Interviewer: How does a small protein hold a surface that is greasy in one place and studded with positive charge in the next? That is the problem posed by this target, a bacterial EndoU nuclease domain-containing protein, and the binder is a 94-residue minibinder.
Target sequence: MKLRNGNLNYAVEEMLVNADGTRRVKYTTQFPDGNLSKIKTSTLFPNTWSDDAIMNAIKKVGDTPSIGTRDGITLHRNTINGVEIEVMKDGNKVISGLSTGGVHTPGFD
Starting binder sequence: EESFFFFFFGSKLDPKVLRIFIRVMVDEYKKLSKEELEKEAKSYFKTMLRLYGKDDYDDELEDFVKQFVDLFFSGGSLEEYVYFFIEFHDDFLD

Predicted structure:
Amino acid sequence: MKLRNGNLNYAVEEMLVNADGTRRVKYTTQFPDGNLSKIKTSTLFPNTWSDDAIMNAIKKVGDTPSIGTRDGITLHRNTINGVEIEVMKDGNKVISGLSTGGVHTPGFD
Amino acid sequence: EESFFFFFFGSKLDPKVLRIFIRVMVDEYKKLSKEELEKEAKSYFKTMLRLYGKDDYDDELEDFVKQFVDLFFSGGSLEEYVYFFIEFHDDFLD
């Protein structure tokens, strides 16, 4: 058996649905011992996007020219199917991908 | 093509993106020797800590990398990896 209580995540509340379909949420995750993670605030890809769509979009944005650099890490930002996406790369490796919900990552110049 | 790793910063951890990341990571890391895996994992976690301005965690980082490697070679489930990365986010990035 892989899960103690059968659920990995708890959505605490959906705070905002953005015009592009991305969603601002607060959630926590229950660990197998029953304890909860810290409450996390995140911007989620639209529910209508498949895992493959998300992965392909992140890859595509990572293939566009960078718009800034921080400590050798490049930031890439573009809109795929109406959703603004940020990707960070260490050389050719994608190390981060997110939907922005209109809020950009600071510190990349 | 290159290996894909990604993780959300601060409070922007998307569980769906995390699951995608884990699946890609496991598939790519299967190709590595134990020594190569330890090196790649250490490099990734160190990069993430550096991006958050958290560069004074050498002892904790070494312990966390060893926990990751142990999970990988024990045949960790998707759920176990999710718990591992959420704990990393709680401890270091939040």
């Amino acid at each position: 058996m892989k899960l103690r209580n059968g659920n990995l995540n708890y959505a605490v509340e959906e705070m905002l649905v953005n015009a592009d379909g991305t969603r601002r949420v607060k959630y926590t995750t229950q660990f197998p011992d029953g304890n909860l993670s810290k409450i996390k605030t995140s911007t989620l890809f639209p529910n209508t996007w498949s895992d493959d769509a998300i992965m392909n979009a992140i890859k595509k944005v990572g293939d566009t020219p960078s718009i800034g650099t921080r400590d050798g890490i490049t930031l890439h930002r573009n809109t795929i199917n109406g959703v603004e996406i940020e990707v960070m790369k260490d050389g050719n490796k994608v190390i981060s991908g997110l939907s922005t919900g209109g809020v950009h990552t600071p510190g990349f110049d | 093509e290159e290996s894909f790793f990604f993780f959300f910063f601060g409070s922007k951890l998307d569980p769906k993106v995390l699951r995608i990341f884990i699946r890609v990571m496991v598939d790519e890391y299967k190709k590595l020797s134990k020594e190569e895996l330890e090196k790649e994992a250490k490099s990734y976690f160190k990069t993430m800590l550096r991006l958050y301005g958290k560069d004074d965690y050498d002892d904790e980082l070494e312990d966390f990398v060893k926990q990751f490697v142990d999970l990988f070679f024990s045949g960790g489930s998707l759920e176990e990896y999710v718990y591992f990365f959420i704990e990393f986010h709680d401890d270091f990035l939040d």

Designer: The target's strands mix oily side chains, such as Met88, Val94, Ile95 and Leu98, with lysines such as Lys40, Lys89 and Lys93. A binder has to cover the oil without burying charge that nothing answers. The starting binder lays a phenylalanine-rich loop, residues 4 to 9, along those strands. Its helix 1 sits over the target's Asp51, Ile54 and Met55, and its helix 4 reaches Phe31, Lys38 and Lys40. Every structure and every binding effect discussed here is computed; none is a laboratory measurement.

Interviewer: The first mutant carries two replacements in the binder's helices, arginine 23 to glutamate and tyrosine 44 to histidine. What happens?

Designer: Predicted affinity is unchanged, so the starting design stays the incumbent. Arg23 only grazes the target's Asp51, and Glu23 has no steady contact. Tyr44 packs on Ile95, a contact His44 loses, and the binder's Phe4 also lets go of Lys59 and Val94. Those losses would suggest a weaker binder, so the contacts don't explain the level result.

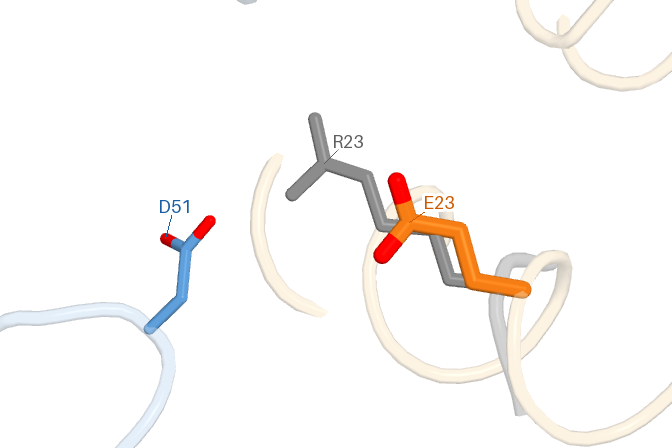
Arginine 23 to glutamate in close-up, with the old side chain gray, the new one orange and the target's Asp51 blue. Throughout, dashed lines are the polar contacts of just the one model drawn; a bond that most other predictions lack is treated as absent in the text.

Interviewer: Next, in the loop before helix 1, lysine 12 to arginine together with leucine 13 to isoleucine?

Designer: This mutant is a better predicted binder, and both replacements carry forward. Lys12 packs on Leu98 and hydrogen-bonds to the backbone of Val103. Arg12 keeps both contacts and adds a salt bridge with Glu86, hydrogen bonds to Thr105 and the backbone of Thr100, and packing on Ser42. Ile13 keeps its backbone hydrogen bonds to Tyr27 and Ser42 but gives up packing on Lys40. Arginine's larger charged group, able to serve several partners at once, probably helps, though the two replacements are not tested apart.

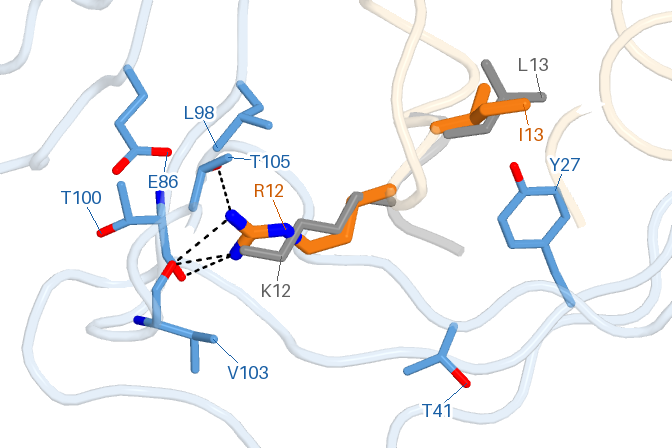
Lysine 12 to arginine and leucine 13 to isoleucine, near the target's Tyr27, Thr41, Glu86, Leu98, Thr100, Val103 and Thr105.

Interviewer: On this new incumbent, phenylalanine 7 becomes threonine and aspartate 90, on helix 4, becomes leucine. The verdict?

Designer: The predicted effect is strongly negative, and the incumbent stays. The model can't place this mutant reliably, so its new contacts can't be read. What is at stake is clear from the incumbent: Phe7 packs on Ile95 and pairs backbone to backbone with Val94, while Asp90 forms a salt bridge with Lys40 and hydrogen bonds with Lys38. Leucine has no charge to offer those lysines, which may be part of the loss.

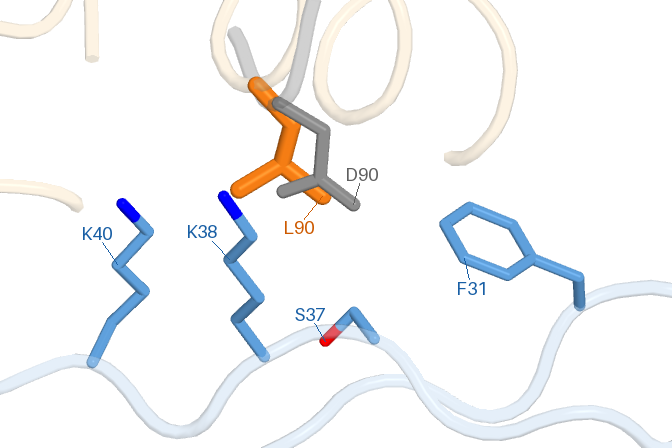
Aspartate 90 to leucine, near the target's Phe31, Ser37, Lys38 and Lys40.

Interviewer: Staying in the loop, what about phenylalanine 4 to valine with phenylalanine 7 to aspartate?

Designer: It underperforms the incumbent in silico and is dropped. Phe4 packs on Lys59 and Val94, and Val4 holds neither steadily. Asp7 loses both the packing on Ile95 and the backbone pairing with Val94. A charged side chain is likely a poor match for that oily stretch, though the valine may share the blame. A new backbone hydrogen bond from Arg12 to Ser42 doesn't rescue the mutant.

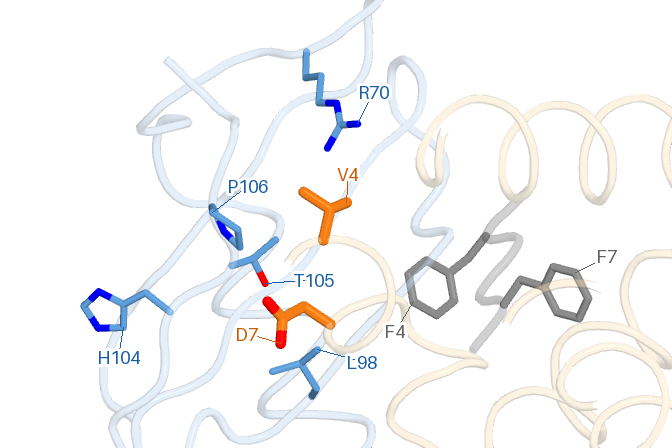
Phenylalanine 7 to aspartate and phenylalanine 4 to valine, with the old binder laid onto the new pose and the target's Arg70, Leu98, His104, Thr105 and Pro106 drawn.

Interviewer: Then helix 1 again: proline 15 to isoleucine and arginine 19 to glutamine?

Designer: No predicted change, so neither replacement is kept. Ile15 still packs on Tyr10 and Tyr27 and adds Leu8, while Gln19 grazes Leu8 just as Arg19 does. Elsewhere, Tyr83 gains a hydrogen bond to the backbone of Gln30, but Lys16 loses its bond to the backbone of Trp49. Swapping one nonpolar residue for another at position 15 plausibly costs little.

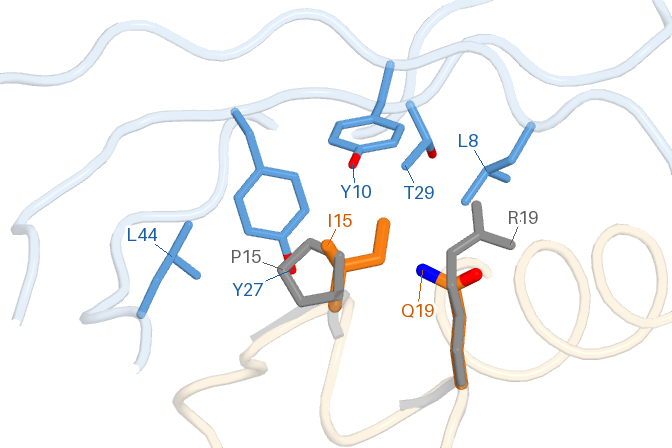
Proline 15 to isoleucine and arginine 19 to glutamine, near the target's Leu8, Tyr10, Tyr27, Thr29 and Leu44.

Interviewer: And proline 15 to aspartate, paired with tyrosine 83 to valine on helix 4?

Designer: Predicted affinity is lower, and the incumbent holds. Pro15 packs on Tyr10 and Tyr27; Asp15 merely brushes Tyr10 and Leu44. Val83 keeps Phe31 and Pro32 but loses Thr29. Both new side chains cover less of the target, one being charged and the other smaller, and the mutant can't say which matters more.

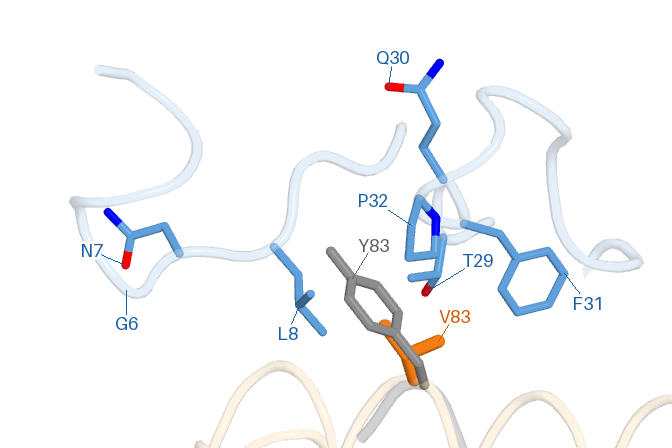
Tyrosine 83 to valine, near the target's Gly6, Asn7, Leu8, Thr29, Gln30, Phe31 and Pro32.

Interviewer: Phenylalanine 4 comes up again, this time to tyrosine, with serine 11 to glycine.

Designer: The pair leaves predicted affinity where it is, and the incumbent is retained. Tyr4 trades Lys59 and Val94 for Asn92, a polar neighbor that suits its hydroxyl group. Gly11 touches Thr41 as lightly as Ser11 does, so little seems to ride on that side chain here.

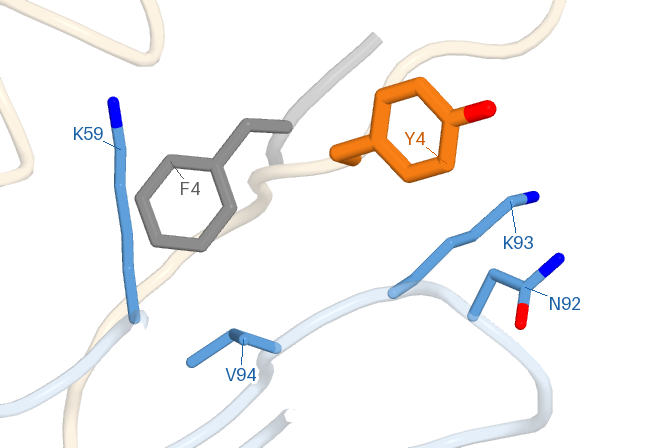
Phenylalanine 4 to tyrosine, near the target's Lys59, Asn92, Lys93 and Val94.

Interviewer: What do glutamate 79 to lysine and aspartate 90 to methionine do on helix 4?

Designer: Together they make a poorer predicted binder, so both are rejected. Glu79 has no steady contact in the incumbent, and Lys79 finds packing on Asn7. Met90 packs on Ser37 and Lys40 but gives up the salt bridge with Lys40 and the hydrogen bonds with Lys38. The loss of negative charge beside two lysines is the likeliest cost. His89 also loses its hydrogen bond to Lys40.

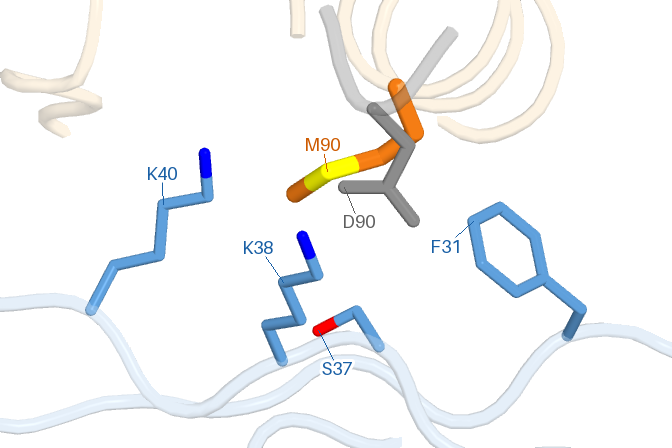
Aspartate 90 to methionine, near the target's Phe31, Ser37, Lys38 and Lys40.

Interviewer: Back in the phenylalanine loop, phenylalanine 8 goes to glutamate and phenylalanine 9 to aspartate. How does that fare?

Designer: The predicted effect is negative, and the incumbent survives. The binder shifts on the target, so the damage can't be pinned to one residue. Phe8 only grazes Ile95, and Glu8 has no steady contact; Asp9 loses the backbone hydrogen bond to Ser96. Arg12 also drops its salt bridge with Glu86 and its bond to Thr105. Two added negative charges probably sit badly in this oily loop.

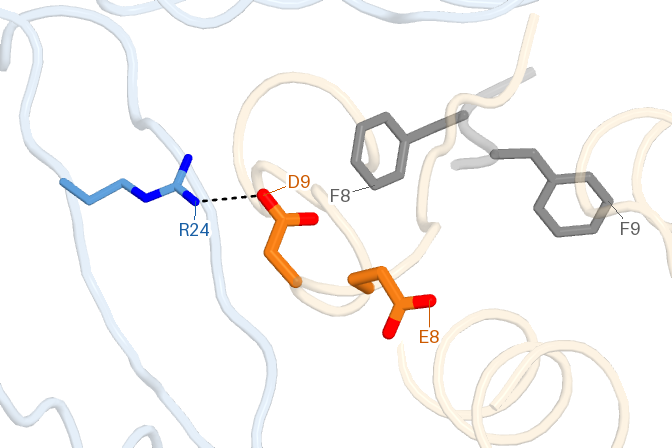
Phenylalanine 8 to glutamate and phenylalanine 9 to aspartate, with the old binder laid onto the new pose and the target's Arg24 drawn.

Interviewer: Now serine 3 to phenylalanine, near the start of the chain, with serine 43 to histidine on helix 2?

Designer: This one outperforms the incumbent in silico and replaces it, with both changes carried forward. Neither serine has a steady contact. Phe3 packs on Val94, an oily match for an oily residue, which is the likelier source of the gain. His43 only brushes the target's Asp90. Nearby, the binder's Phe21 now packs on Val94 and Ile95, and its Tyr44 hydrogen-bonds to the target's Asp90.

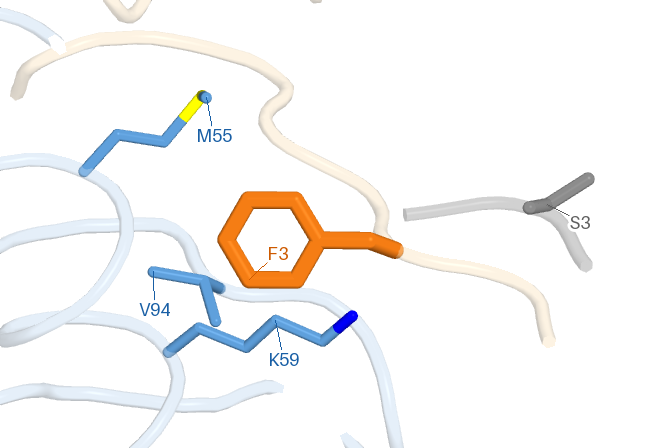
Serine 3 to phenylalanine, with the old binder laid onto the new pose and the target's Met55, Lys59 and Val94 drawn.

Interviewer: With that as the incumbent, phenylalanine 7 to tyrosine and phenylalanine 9 to proline?

Designer: Predicted affinity is lower, so the pair is set aside. On paper it gains: Tyr7 hydrogen-bonds to Arg70, packs on Met88 and Ser96 and pairs with the backbone of Ile95, while Pro9 packs on Met88, Leu98 and Thr105. Against that, Arg12 loses contacts with Thr100 and Val103, and Glu40 loses its salt bridge with Lys93. The contacts don't settle why the losses win.

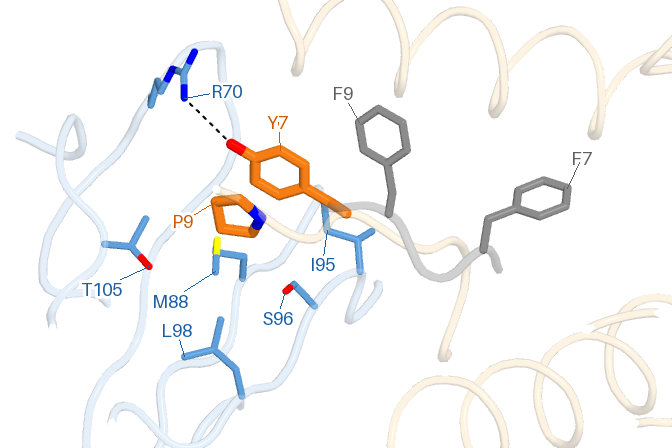
Phenylalanine 7 to tyrosine and phenylalanine 9 to proline, with the old binder laid onto the new pose and the target's Arg70, Met88, Ile95, Ser96, Leu98 and Thr105 drawn.

Interviewer: Phenylalanine 7 to methionine, then, with arginine 50 to lysine on helix 2?

Designer: A much poorer predicted binder, and the incumbent stands. Met7 brushes Val94, Ile95 and Ser96, where Phe7 brushes only Ile95, and Lys50 touches Asp71 as faintly as Arg50 does. Arg12 again loses its grip on Thr100 and Val103, and Phe21 comes off Ile95. Those changes look too modest for so large a drop, which stays unexplained.

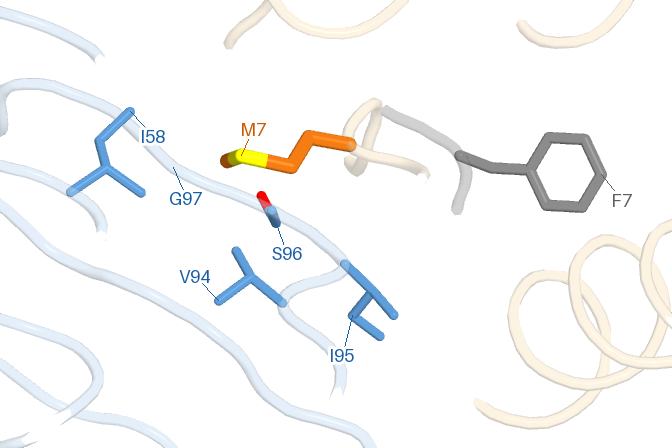
Phenylalanine 7 to methionine, near the target's Ile58, Val94, Ile95, Ser96 and Gly97.

Interviewer: On helix 1, what follows from proline 15 to histidine and isoleucine 20 to leucine?

Designer: A large predicted loss follows, and neither is kept. His15 packs on Tyr10 and Tyr27 and gains a hydrogen bond to Thr29, though it leaves Asn9. Leu20 keeps all of its predecessor's packing on Asp51, Ile54 and Met55. The visible losses lie elsewhere, where Phe21 leaves Val94 and Tyr44 leaves the target's Asp90. The local contacts don't account for the result.

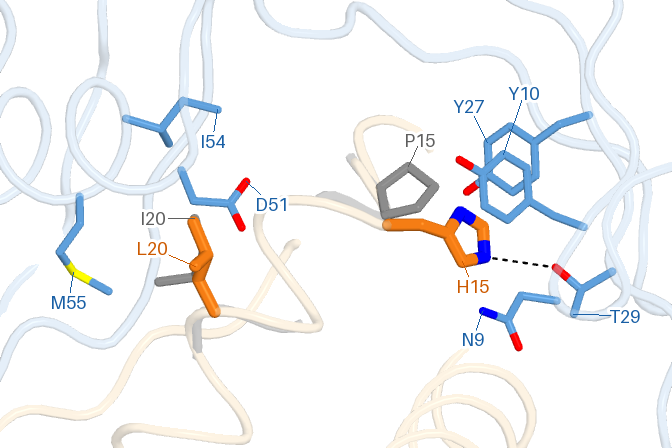
Isoleucine 20 to leucine and proline 15 to histidine, near the target's Asn9, Tyr10, Tyr27, Thr29, Asp51, Ile54 and Met55.

Interviewer: Serine 11 to glycine returns, now beside glutamate 80 to tyrosine on helix 4.

Designer: It falls far below the incumbent in silico. Gly11 again behaves like Ser11, just grazing Thr41. Glu80 has no steady contact, whereas Tyr80 packs on Pro32, an apparent gain. Yet Arg12 loses Val103, and Tyr44 loses the target's Asp90. Nothing in these contacts explains the size of the fall.

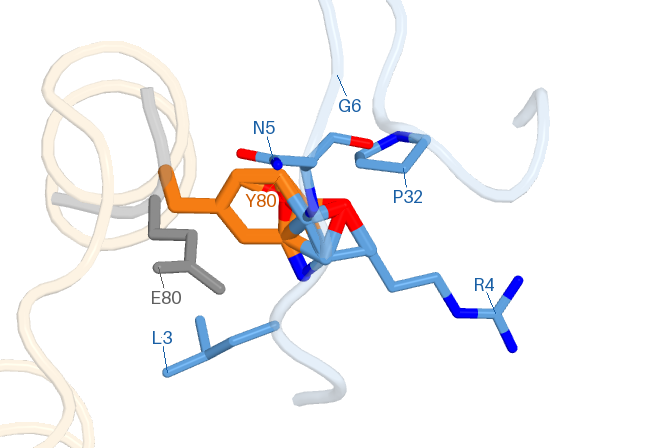
Glutamate 80 to tyrosine, near the target's Leu3, Arg4, Asn5, Gly6 and Pro32.

Interviewer: How about phenylalanine 9 to tryptophan with histidine 89 to methionine?

Designer: The predicted effect is strongly negative, and the incumbent remains. Trp9 finds no steady contact and loses the backbone hydrogen bond to Ser96; its bulk may simply not fit there. Met89 still packs on Lys40 but can't keep the hydrogen bond that His89 makes. Phe21 comes away from Val94 and Ile95, and Arg23 loses a salt bridge with Asp51.

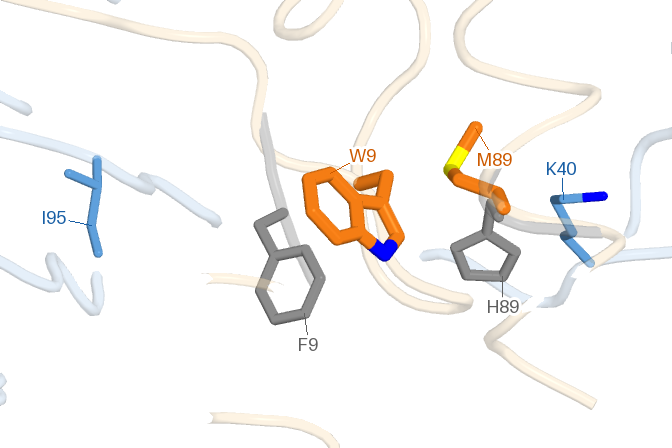
Phenylalanine 9 to tryptophan and histidine 89 to methionine, near the target's Lys40 and Ile95.

Interviewer: And glutamate 2 to glycine, with proline 15 to asparagine?

Designer: Predicted affinity drops sharply, so the incumbent keeps its place. Glu2 grazes Asn92, and Gly2 touches nothing steadily. Asn15 hydrogen-bonds to Tyr27 and packs on it, but loses Asn9. The whole binder shifts, and Arg12 loses both Glu86 and Val103. A polar side chain may suit position 15 poorly, but the shift blurs the cause.

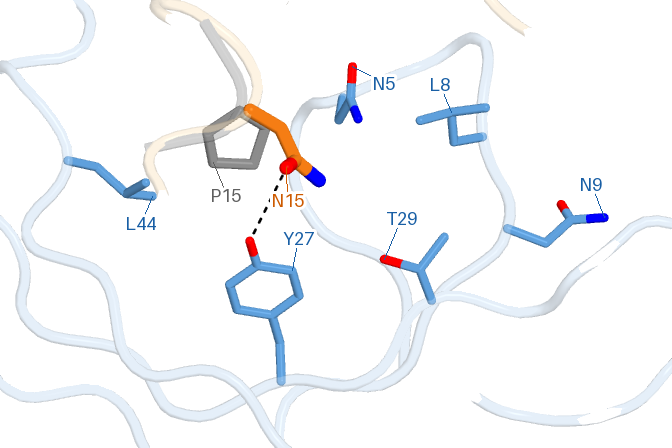
Proline 15 to asparagine, near the target's Asn5, Leu8, Asn9, Tyr27, Thr29 and Leu44.

Interviewer: Phenylalanine 9 to proline appears again, this time with lysine 16 to arginine. Any difference?

Designer: None in predicted affinity, and the incumbent is unchanged. Pro9 packs on Met88 and Thr105 in place of the backbone hydrogen bond to Ser96. Arg16 hydrogen-bonds to the backbones of Pro46 and Trp49 and forms a salt bridge with Asp51, as its positive charge allows, but loses packing on Ile54. Phe7 gains contacts while Arg12 and Phe21 lose some, so gains and losses may roughly cancel.

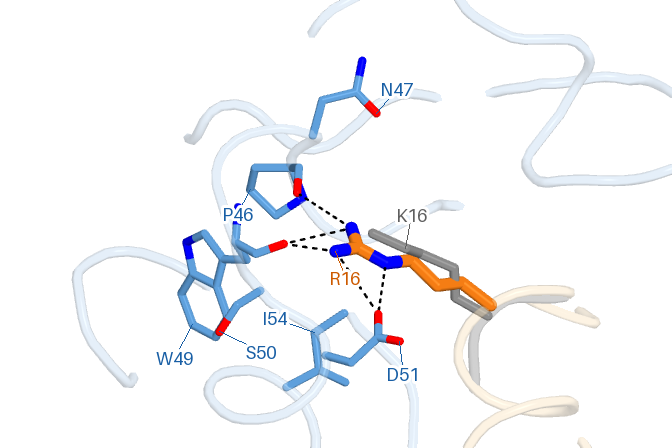
Lysine 16 to arginine, near the target's Pro46, Asn47, Trp49, Ser50, Asp51 and Ile54.

Interviewer: What of aspartate 14 to methionine and threonine 47 to tryptophan?

Designer: This is a far poorer predicted binder, and both are discarded. Met14 still packs on Leu44 but can't make Asp14's hydrogen bond to the backbone of Phe45. Trp47 keeps Ile73 and adds Ile95 and Phe108. The binder shifts, though, and Arg12 loses Glu86 and Thr100. Losing a polar anchor at 14 may hurt, as may tryptophan's bulk; the pair can't separate them.

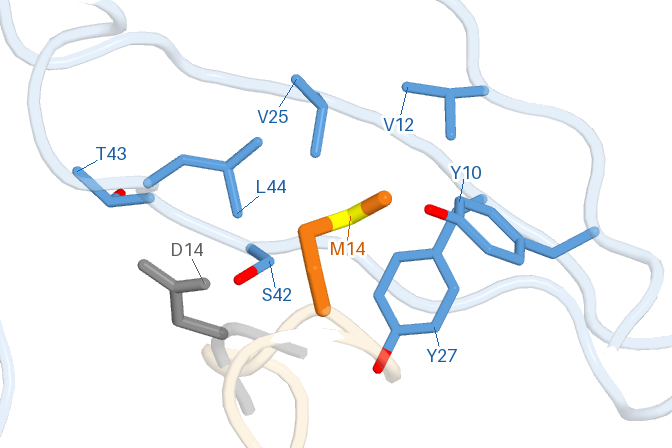
Aspartate 14 to methionine, near the target's Tyr10, Val12, Val25, Tyr27, Ser42, Thr43 and Leu44.

Interviewer: Phenylalanine 4 to glycine, combined with phenylalanine 9 to proline?

Designer: Predicted affinity is higher, and this mutant becomes the incumbent with both replacements. Phe4 packs on Lys93, while Gly4 only grazes Lys93 and Val94. Pro9 packs on Met88, Leu98 and Thr105. At the chain's start, Glu1 now forms a salt bridge with Lys89 and packs on Val94, although it sits near the like-charged Asp63. That new charge pairing may outweigh the contacts lost by Phe21, Tyr44 and Thr47, but the credit belongs to the pair.

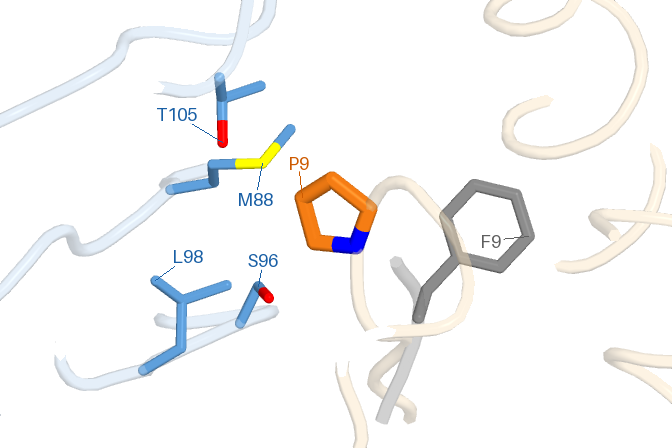
Phenylalanine 9 to proline, with the old binder laid onto the new pose and the target's Met88, Ser96, Leu98 and Thr105 drawn.

Interviewer: So which design ends up best overall?

Designer: That last mutant does. It carries phenylalanine 3, glycine 4, proline 9, arginine 12, isoleucine 13 and histidine 43, and it is a far better predicted binder than the starting design.
Final binder sequence: EEFGFFFFPGSRIDPKVLRIFIRVMVDEYKKLSKEELEKEAKHYFKTMLRLYGKDDYDDELEDFVKQFVDLFFSGGSLEEYVYFFIEFHDDFLD

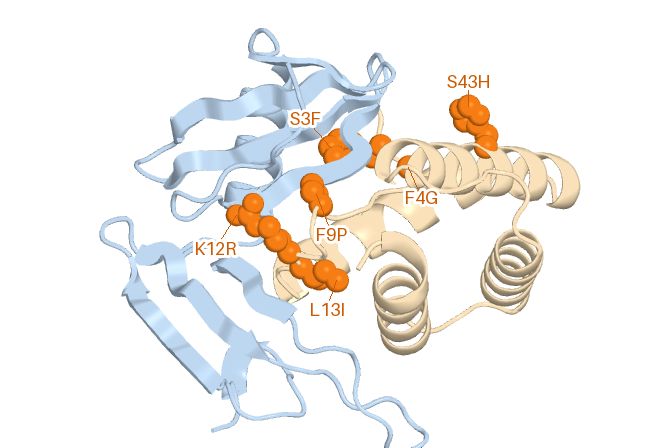
The whole final complex, with the target pale blue, the binder pale orange and the side chains that differ from the start shown as orange spheres.

Interviewer: What, then, does this target want from a binder?

Designer: The predictions favor an oily loop along the strands, but not an aromatic at every position. Phe3 packs on Met55, Lys59 and Val94, and Phe7 on Met88 and Ile95. Threonine, aspartate, tyrosine and methionine at 7 all appear in losing mutants, so keeping phenylalanine there is the safer bet. Position 4 is more tolerant: tyrosine is neutral and glycine sits in a winner. Proline at 9 depends on its company, being worse, neutral and better in three different pairings.

Interviewer: And where does charge belong?

Designer: Arginine at 12 is favored. In the final model it packs on Leu98 and Val103 and hydrogen-bonds to the backbones of Thr100 and Val103, though the earlier salt bridge with Glu86 is no longer listed. A positive residue at 16 suits Asp51, with lysine and arginine predicted equal. An acid at 90 answers Lys38 and Lys40, and both uncharged substitutes there are in losing pairs. Asp14, holding the backbone of Phe45, also looks worth keeping.

Interviewer: What should a designer avoid?

Designer: Acids within loop positions 7 to 9, and polar or charged residues at 15, where proline and isoleucine score alike in prediction but aspartate, histidine and asparagine all accompany losses. Tyr83, over Thr29, Phe31 and Pro32, is best left large. Since every mutant changes two residues, these are leanings rather than proofs. Added contacts alone are no guarantee either: several mutants gain some and still lose predicted affinity.